Editing a helical minibinder against a DsrE family protein

The site on this DsrE family protein, from an unclassified Lebetimonas, posed a problem of mixed chemistry. Leucines and prolines lay among histidines, a serine, a glutamate and exposed backbone, so a binder had to cover nonpolar surface with polar groups close on either side. Nothing here was measured: the structures and the binding outcomes were all computational predictions.

Target sequence: MKQEKWVMQLLEPSHYVHLFNMLHANMEEVDIKVVVVGGAVLPAFAHGHLKEKIEEFAAKGVDFNFCINSMHLLGLDSKDLPEGTSIASEGGLQAINAYRKAGYTYFVVA

Starting binder: EEFLPAASMKRFFIAVMEYLLYNEDDDDDDEEARARDFREGIALYLRVREDPSPETRLEFMRLMERMLARAQ

Backbone model:
């Protein structure tokens, strides 16, 4: 069973490959939530390799949450949300804080 | 030549980011430059959404060209 719980903030779109490597290495041992904020939300909302990778990890049990405020700022529509993921409807920071209160250790993807 | 519509500029920017993420070398200096370029790209894209003037669109497209040229 999973012994650790992590909430990972993805802020930089340039760090998606780092995120995927961390998920691949740890998701069987760690319960991982991802909160995507800022410019990092942009590439997830178009057909392409990044969206497909996100959907693959989501299908394997990684919960992705996309900050609603970042989506609005960037002109992104919820109908283009990656399959199997969620919107942080009260904002990304609120979602991160809620996970922290639920016992998740907070990490920033770098 | 004509400037791309904002929606097309979004798709192009995303394609550039994907290309760079999967085709760049593993040099630490290249990673930092890529991060700065992506931040600049986000900032310029937001400016295009607020002010879609030819000047703003040209500046955005020139950044895309510089990012692709640097990746060679």
């Amino acid at each position: 069973m999973k012994q650790e719980k992590w909430v990972m903030q993805l802020l930089e779109p340039s760090h998606y490959v780092h995120l995927f490597n961390m998920l691949h290495a740890n998701m069987e041992e760690v319960d991982i939530k991802v909160v995507v904020v800022g410019g990092a939300v942009l590439p997830a909302f178009a057909h392409g390799h990044l969206k497909e990778k996100i959907e693959e990890f989501a299908a394997k049990g990684v919960d992705f949450n996309f900050c609603i405020n970042s989506m609005h700022l960037l002109g992104l529509d919820s109908k283009d949300l990656p399959e199997g993921t969620s919107i942080a409807s009260e904002g990304g920071l609120q979602a991160i804080n809620a996970y922290r209160k639920a016992g998740y250790t907070y990490f920033v993807v770098a | 030549e004509e400037f791309l519509p904002a929606a097309s500029m979004k798709r192009f920017f995303i394609a550039v980011m994907e290309y760079l993420l999967y085709n760049e070398d593993d040099d630490d200096d290249d990673e930092e430059a890529r991060a700065r370029d992506f931040r600049e790209g986000i900032a310029l894209y937001l400016r295009v959404r607020e002010d879609p003037s030819p000047e703003t669109r040209l500046e955005f497209m020139r950044l895309m060209e510089r990012m692709l040229a640097r990746a060679q």

The binder met the site with two helices. Helix 1 ran across target L42, P43, H49 and L50, while helix 2 reached from target E12, P13 and S14 to L73 and L74. In each round a script edited the reference, meaning the best design so far, which at first was the starting binder.

Round 1. With E31F engineered into helix 2, the target was predicted to find the binder a far looser partner. The glutamate had only grazed target H18, and the phenylalanine variant could not be placed reliably on the target. So faint a contact did not explain so large a loss, and the edit was dropped.

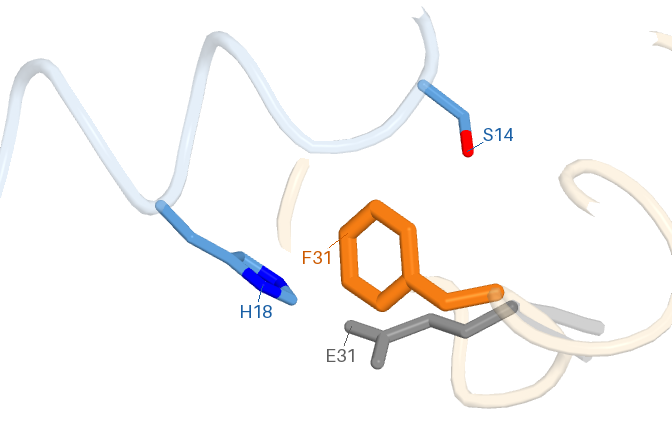
E31F beside target S14 and H18, with the old side chain in gray, the new one in orange and target residues in blue. The close-ups each come from a single predicted structure, whose polar contacts are dashed; only those that persist from model to model count as bonds in the text.

Round 2. On this prediction, K10Y in helix 1 with A35R and I42V in helix 2 would make binding much weaker. In the reference, binder K10 rested on target L42, binder I42 covered target G39 and L42, and binder A35 just reached target S14. The variant had no dependable bound arrangement, no single edit could be blamed, and the reference stood.

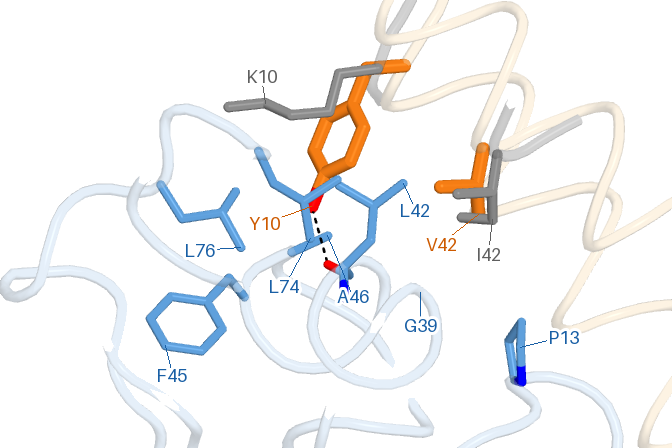
K10Y and I42V among target residues including P13, G39, L42 and L74.

Round 3. When introduced into helix 2, F38V, I42A and R49H severely impaired modelled binding. Binder F38 had lain against target P13 and S14, binder I42 against target G39 and L42, and binder R49 had touched target L74 while hydrogen-bonding to the L73 backbone. Shortening all three plausibly removed much of this helix's grip, although the variant's position was too uncertain to check. None was kept.

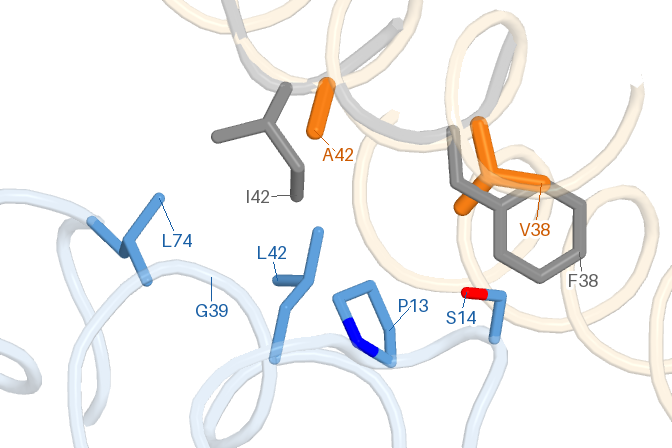
I42A and F38V, laid onto the earlier design's pose, with target P13, S14, G39 and L42.

Round 4. Model output for F38Y in helix 2: greatly impaired binding. The edit added only a hydroxyl to the ring that had covered target P13 and S14, yet no well-defined complex emerged. The spot probably lacked either room or a hydrogen-bonding partner for that group. Phenylalanine stayed.

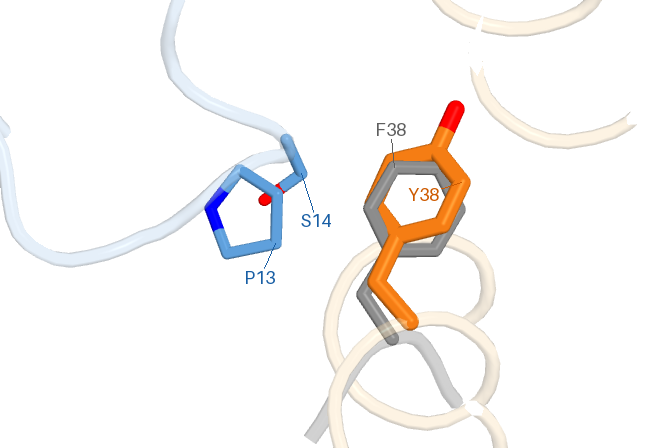
F38Y next to target P13 and S14.

Round 5. Versus the reference, the variant with I14M, R39F and I42V was predicted to be much the weaker binder. Binder I14, in helix 1, had nestled against target L42, P43 and A46. In helix 2, R39 had formed a salt bridge with target E12, and I42 had met target G39 and L42. Phenylalanine could not supply that charge pairing, but with three edits and no trustworthy pose the cause remained open. The set was discarded.

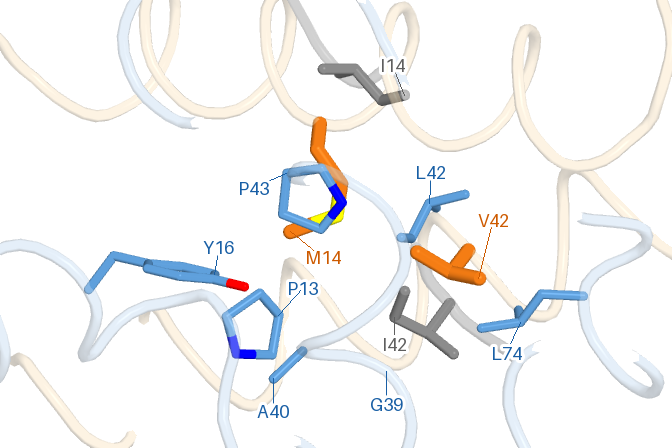
I14M and I42V, laid onto the earlier design's pose, near target P13, G39, L42 and P43.

Round 6. With I42L, L46M and R49V built into helix 2, the binder was expected to be a far looser partner. The original residues had spanned target G39, L42, L73 and L74, and valine could not reproduce the arginine's hydrogen bond to the target L73 backbone. That was only one candidate cause, since the variant found no convincing placement. The reference was unchanged.

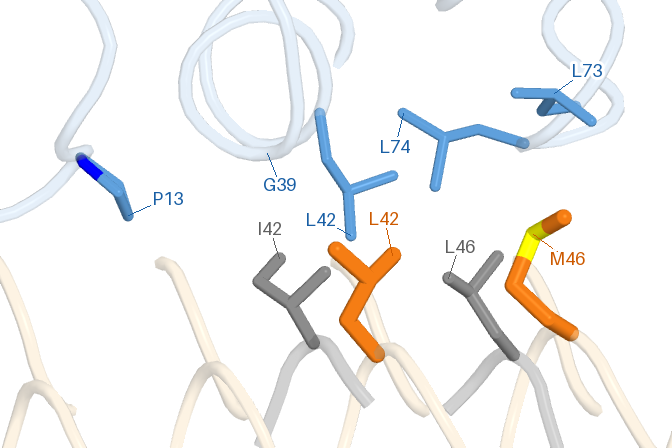
I42L and L46M with target G39, L42, L73 and L74.

Round 7. On this prediction, R34K in helix 2 would leave binding about the same. The arginine had merely brushed target S14, and the lysine made no lasting contact. Exchanging one positive side chain for another at the rim appeared to matter little, and the edit was not carried forward.

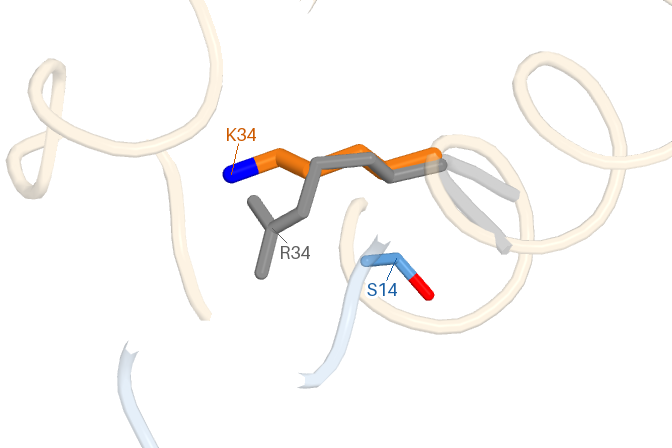
R34K near target S14.

Round 8. When introduced into helix 1, M17F sharply impaired computed binding. The methionine had fitted against target P13 and P43, whereas the variant could not be positioned with any certainty. Both side chains were nonpolar, which pointed to shape: a flexible chain could probably adapt to the prolines where a rigid ring could not. Methionine was retained.

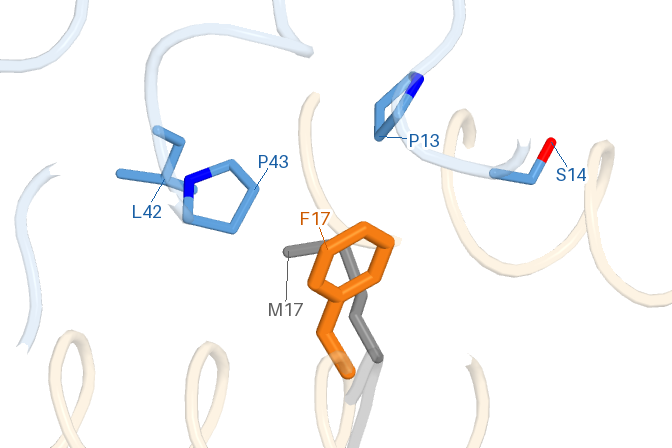
M17F with target P13, S14, L42 and P43.

Round 9. Model output for L4M, K10R and D25E: improved binding. Binder position 4, in a loop, and position 25, in helix 1, had no persistent target contact before or after. Binder R10, also in helix 1, kept the lysine's contact with target L42 and added a hydrogen bond to the backbone of target G75. Arginine's longer reach and extra hydrogen-bond donors made it the likeliest source of the gain, although it was never tested alone. All three edits entered the new reference.

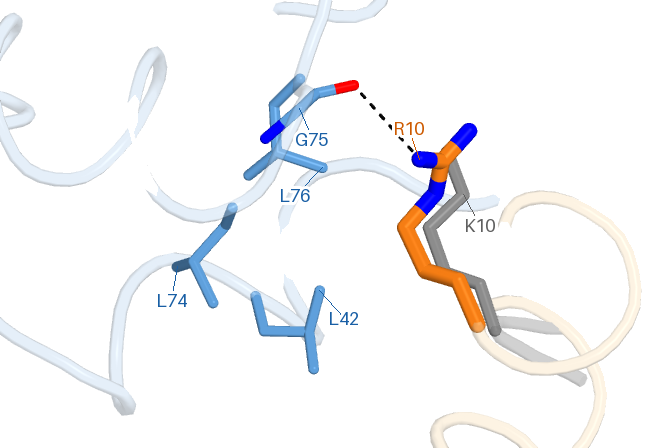
K10R with target L42, L74, G75 and L76.

Round 10. Against this reference, the variant with E31A, I42P and Y45P, all in helix 2, was computed to be a far weaker binder. Binder E31 had skimmed target H18, binder I42 had covered target G39 and L42, and binder Y45 had leaned on target L74 and hydrogen-bonded to its backbone. No reliable complex was obtained. Proline lacks the amide hydrogen a helix needs, so a distorted helix 2 was a reasonable inference. The edits were dropped.

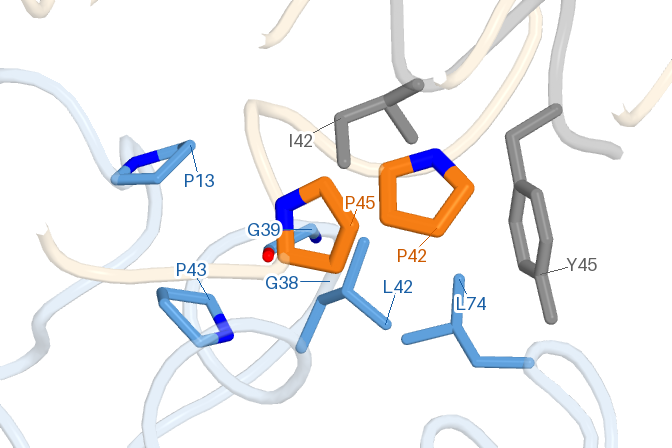
I42P and Y45P, laid onto the earlier design's pose, near target G39, L42 and L74.

Round 11. With A35I in helix 2, the target was predicted to find the binder a much looser partner. Alanine had lightly touched target S14, and isoleucine made only glancing contact with target E12, S14 and H15. A branched side chain may have crowded this polar loop, but the contacts did not account for the size of the loss. Alanine stayed.

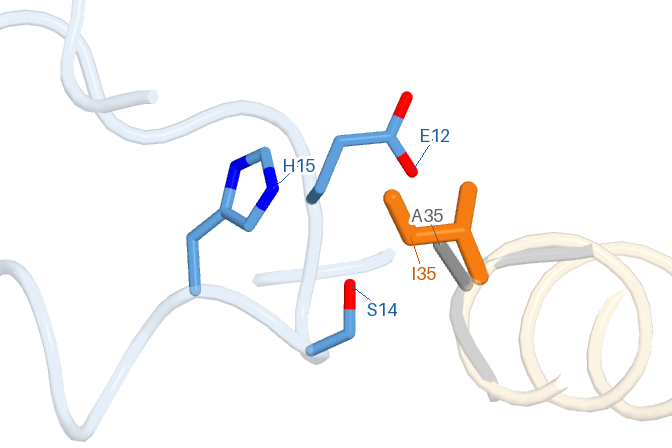
A35I facing target E12, S14 and H15.

Round 12. On this prediction, E18D in helix 1 would make binding stronger. The glutamate had lain against target G48, H49 and L50, hydrogen-bonding to the backbone of the last two. Aspartate gave up the packing against target L50 but kept those bonds and added one to the target H49 side chain. Being a carbon shorter probably seated the carboxylate better. Elsewhere, binder M17 gained target L42, binder I42 traded target L42 for P13, and binder Y22 lost target V17 and L50. This variant became the reference.

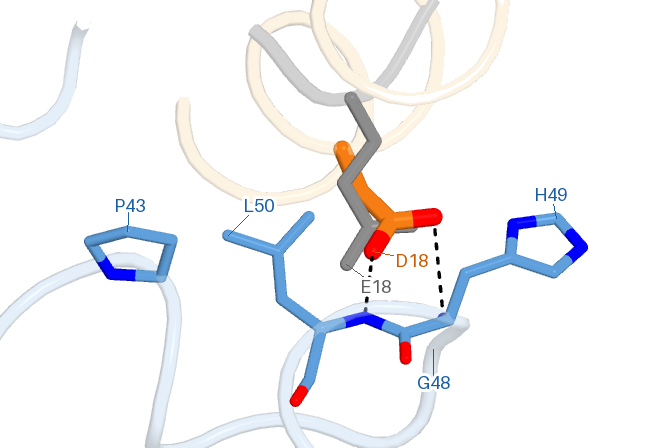
E18D with target P43, G48, H49 and L50.

Round 13. When introduced into helix 2, F38E greatly impaired predicted binding. Glutamate still lay against target P13 and S14 and even gained a hydrogen bond to the S14 backbone. That bond presumably could not repay the loss of a nonpolar ring against proline and the cost of partly burying a charge. As with F38Y, a more polar side chain fared badly here, and it was not kept.

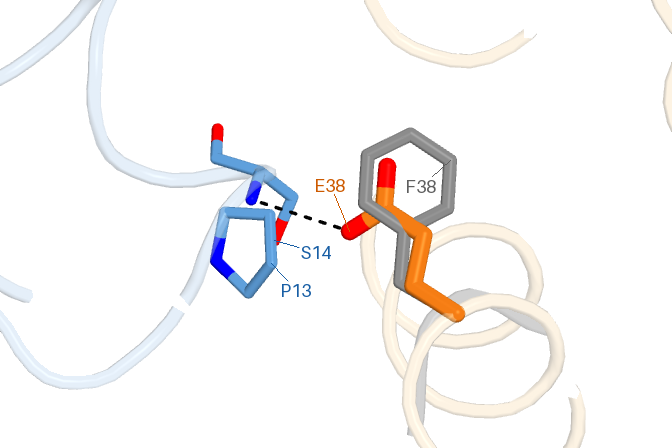
F38E beside target P13 and S14.

Round 14. Model output for I42L in helix 2, this time alone: severely impaired binding. Isoleucine had contacted target P13 and G39, whereas leucine kept only G39, and binder L46 also lost target L74. The two side chains were isomers, so the position of the branch, rather than size or greasiness, seemed to decide the fit. The reference held.

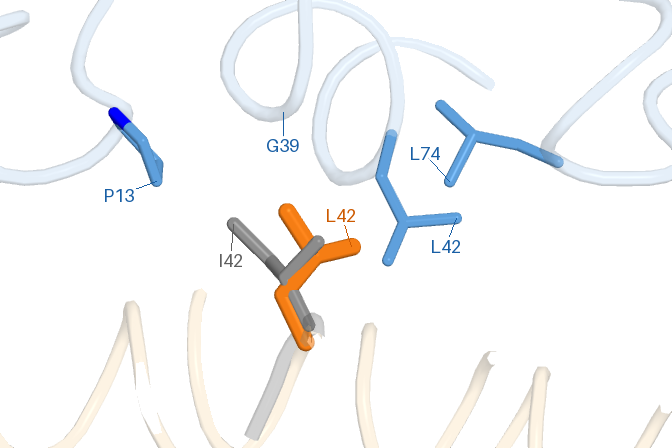
I42L with target P13, G39, L42 and L74.

Round 15. Versus the reference, the F13L variant was predicted to be about as good a binder. Leucine at this helix 1 position met target L42 just as phenylalanine had, and binder I42 regained its own contact with that residue. A nonpolar side chain apparently sufficed without a ring. With no clear gain, the edit was not adopted.

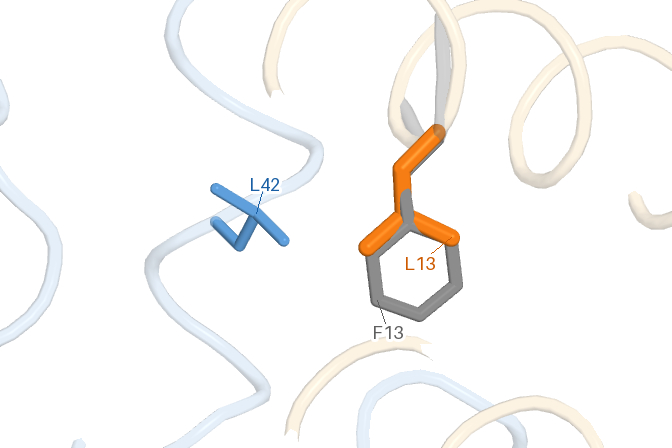
F13L against target L42.

Round 16. With R10D and M17E in helix 1 and R39I in helix 2, the binder was expected to be a far looser partner. The edits removed the arginines that had bonded to the target G75 backbone and paired with target E12, and put a charge where methionine had covered target P13, L42 and P43. Any of these could have hurt, and the variant's placement was too doubtful to separate them. All were discarded.

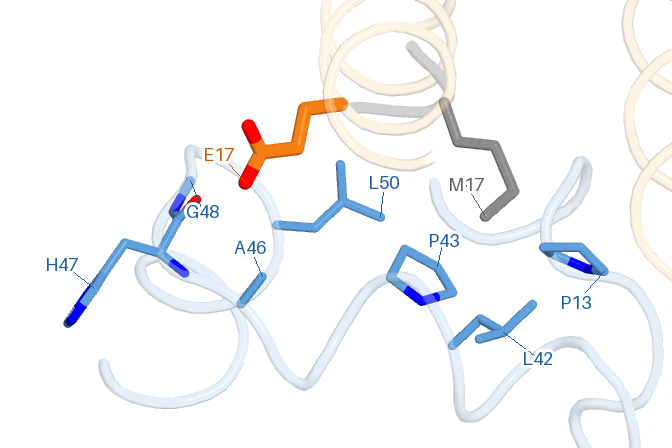
M17E, laid onto the earlier design's pose, among target residues including P13, L42 and P43.

Round 17. On this prediction, I14A in helix 1, D28A in a loop and A71L in helix 3 would make little difference to binding. Binder A14 only skimmed target L42, P43 and A46, which isoleucine had covered, and the other two positions had no stable target contact in either form. Binder I42 and Y45 picked up target L42, and binder E31 settled against target H18. Meanwhile binder F13, L21 and I42 lost target L42, L50 and P13, respectively. This reshuffling may have offset the smaller side chain. The reference was kept.

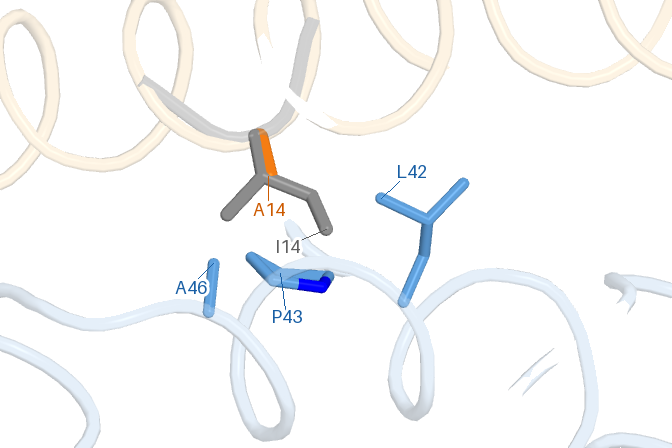
I14A with target L42, P43 and A46.

Round 18. When introduced together into helix 1, I14A, L21F and E24M had no clear effect on modelled binding. Binder A14 again made only light contact. Binder L21 had touched target S14, Y16 and L50, while F21 reached target Y16, V17, F20 and L50. Binder M24 lost the glutamate's faint contact with target S14 and V17. Target L42 passed from binder F13 and M17 to binder I42 and Y45, and binder I42 left target P13. Gains and losses seemed to cancel, and the edits were not retained.

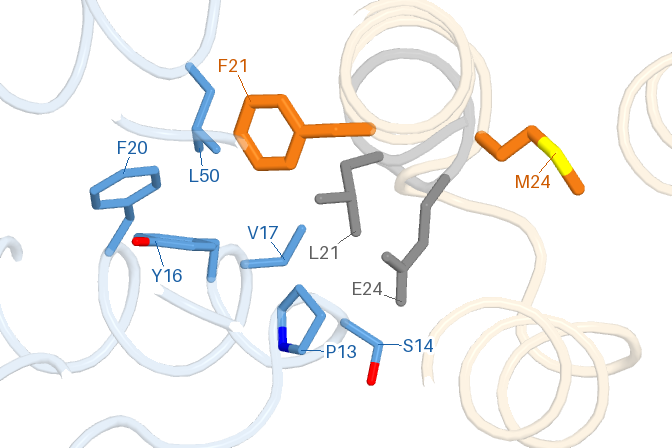
L21F and E24M with target S14, Y16, V17, F20 and L50.

The best design overall was the reference set in round 12, carrying L4M, K10R, E18D and D25E. It was predicted to bind far better than the starting binder, and its interface was modelled with confidence.

Final binder: EEFMPAASMRRFFIAVMDYLLYNEEDDDDDEEARARDFREGIALYLRVREDPSPETRLEFMRLMERMLARAQ

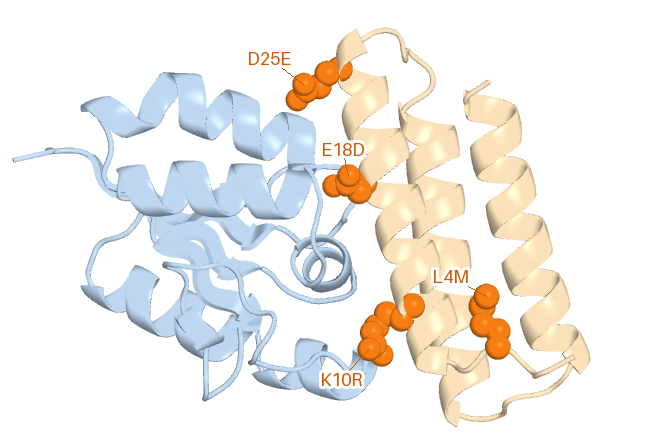
The whole final complex, with the target in pale blue, the binder in pale orange and the side chains that differ from the start as orange spheres.

The predictions favored a closely fitted nonpolar centre around target P13, made of a flexible methionine at binder position 17, an unsubstituted phenyl ring at 38 and isoleucine at 42. Every single edit tried at these positions was heavily penalized, even the conservative F38Y and I42L. Around that centre they favored polar groups that reached the target backbone: a short carboxylate at binder 18 for target H49 and L50 and, less certainly, arginine at binder 10 for target G75. The final model also paired binder R39 with target E12 and set binder Y45, L46 and R49 against the target's H72 to L74 stretch, although those positions were only ever edited in combination.

Binder positions 13 and 34 looked more forgiving, as did 14, 21 and 24 within the combinations tried. The predictions argued against added polarity or altered shape in the centre, bulk at binder 35, and phenylalanine in place of binder E31, which hydrogen-bonded to target H18 in the final model. On the weaker evidence of combined edits, they also discouraged placing prolines in helix 2 or removing the binder's arginines at 10, 39 and 49.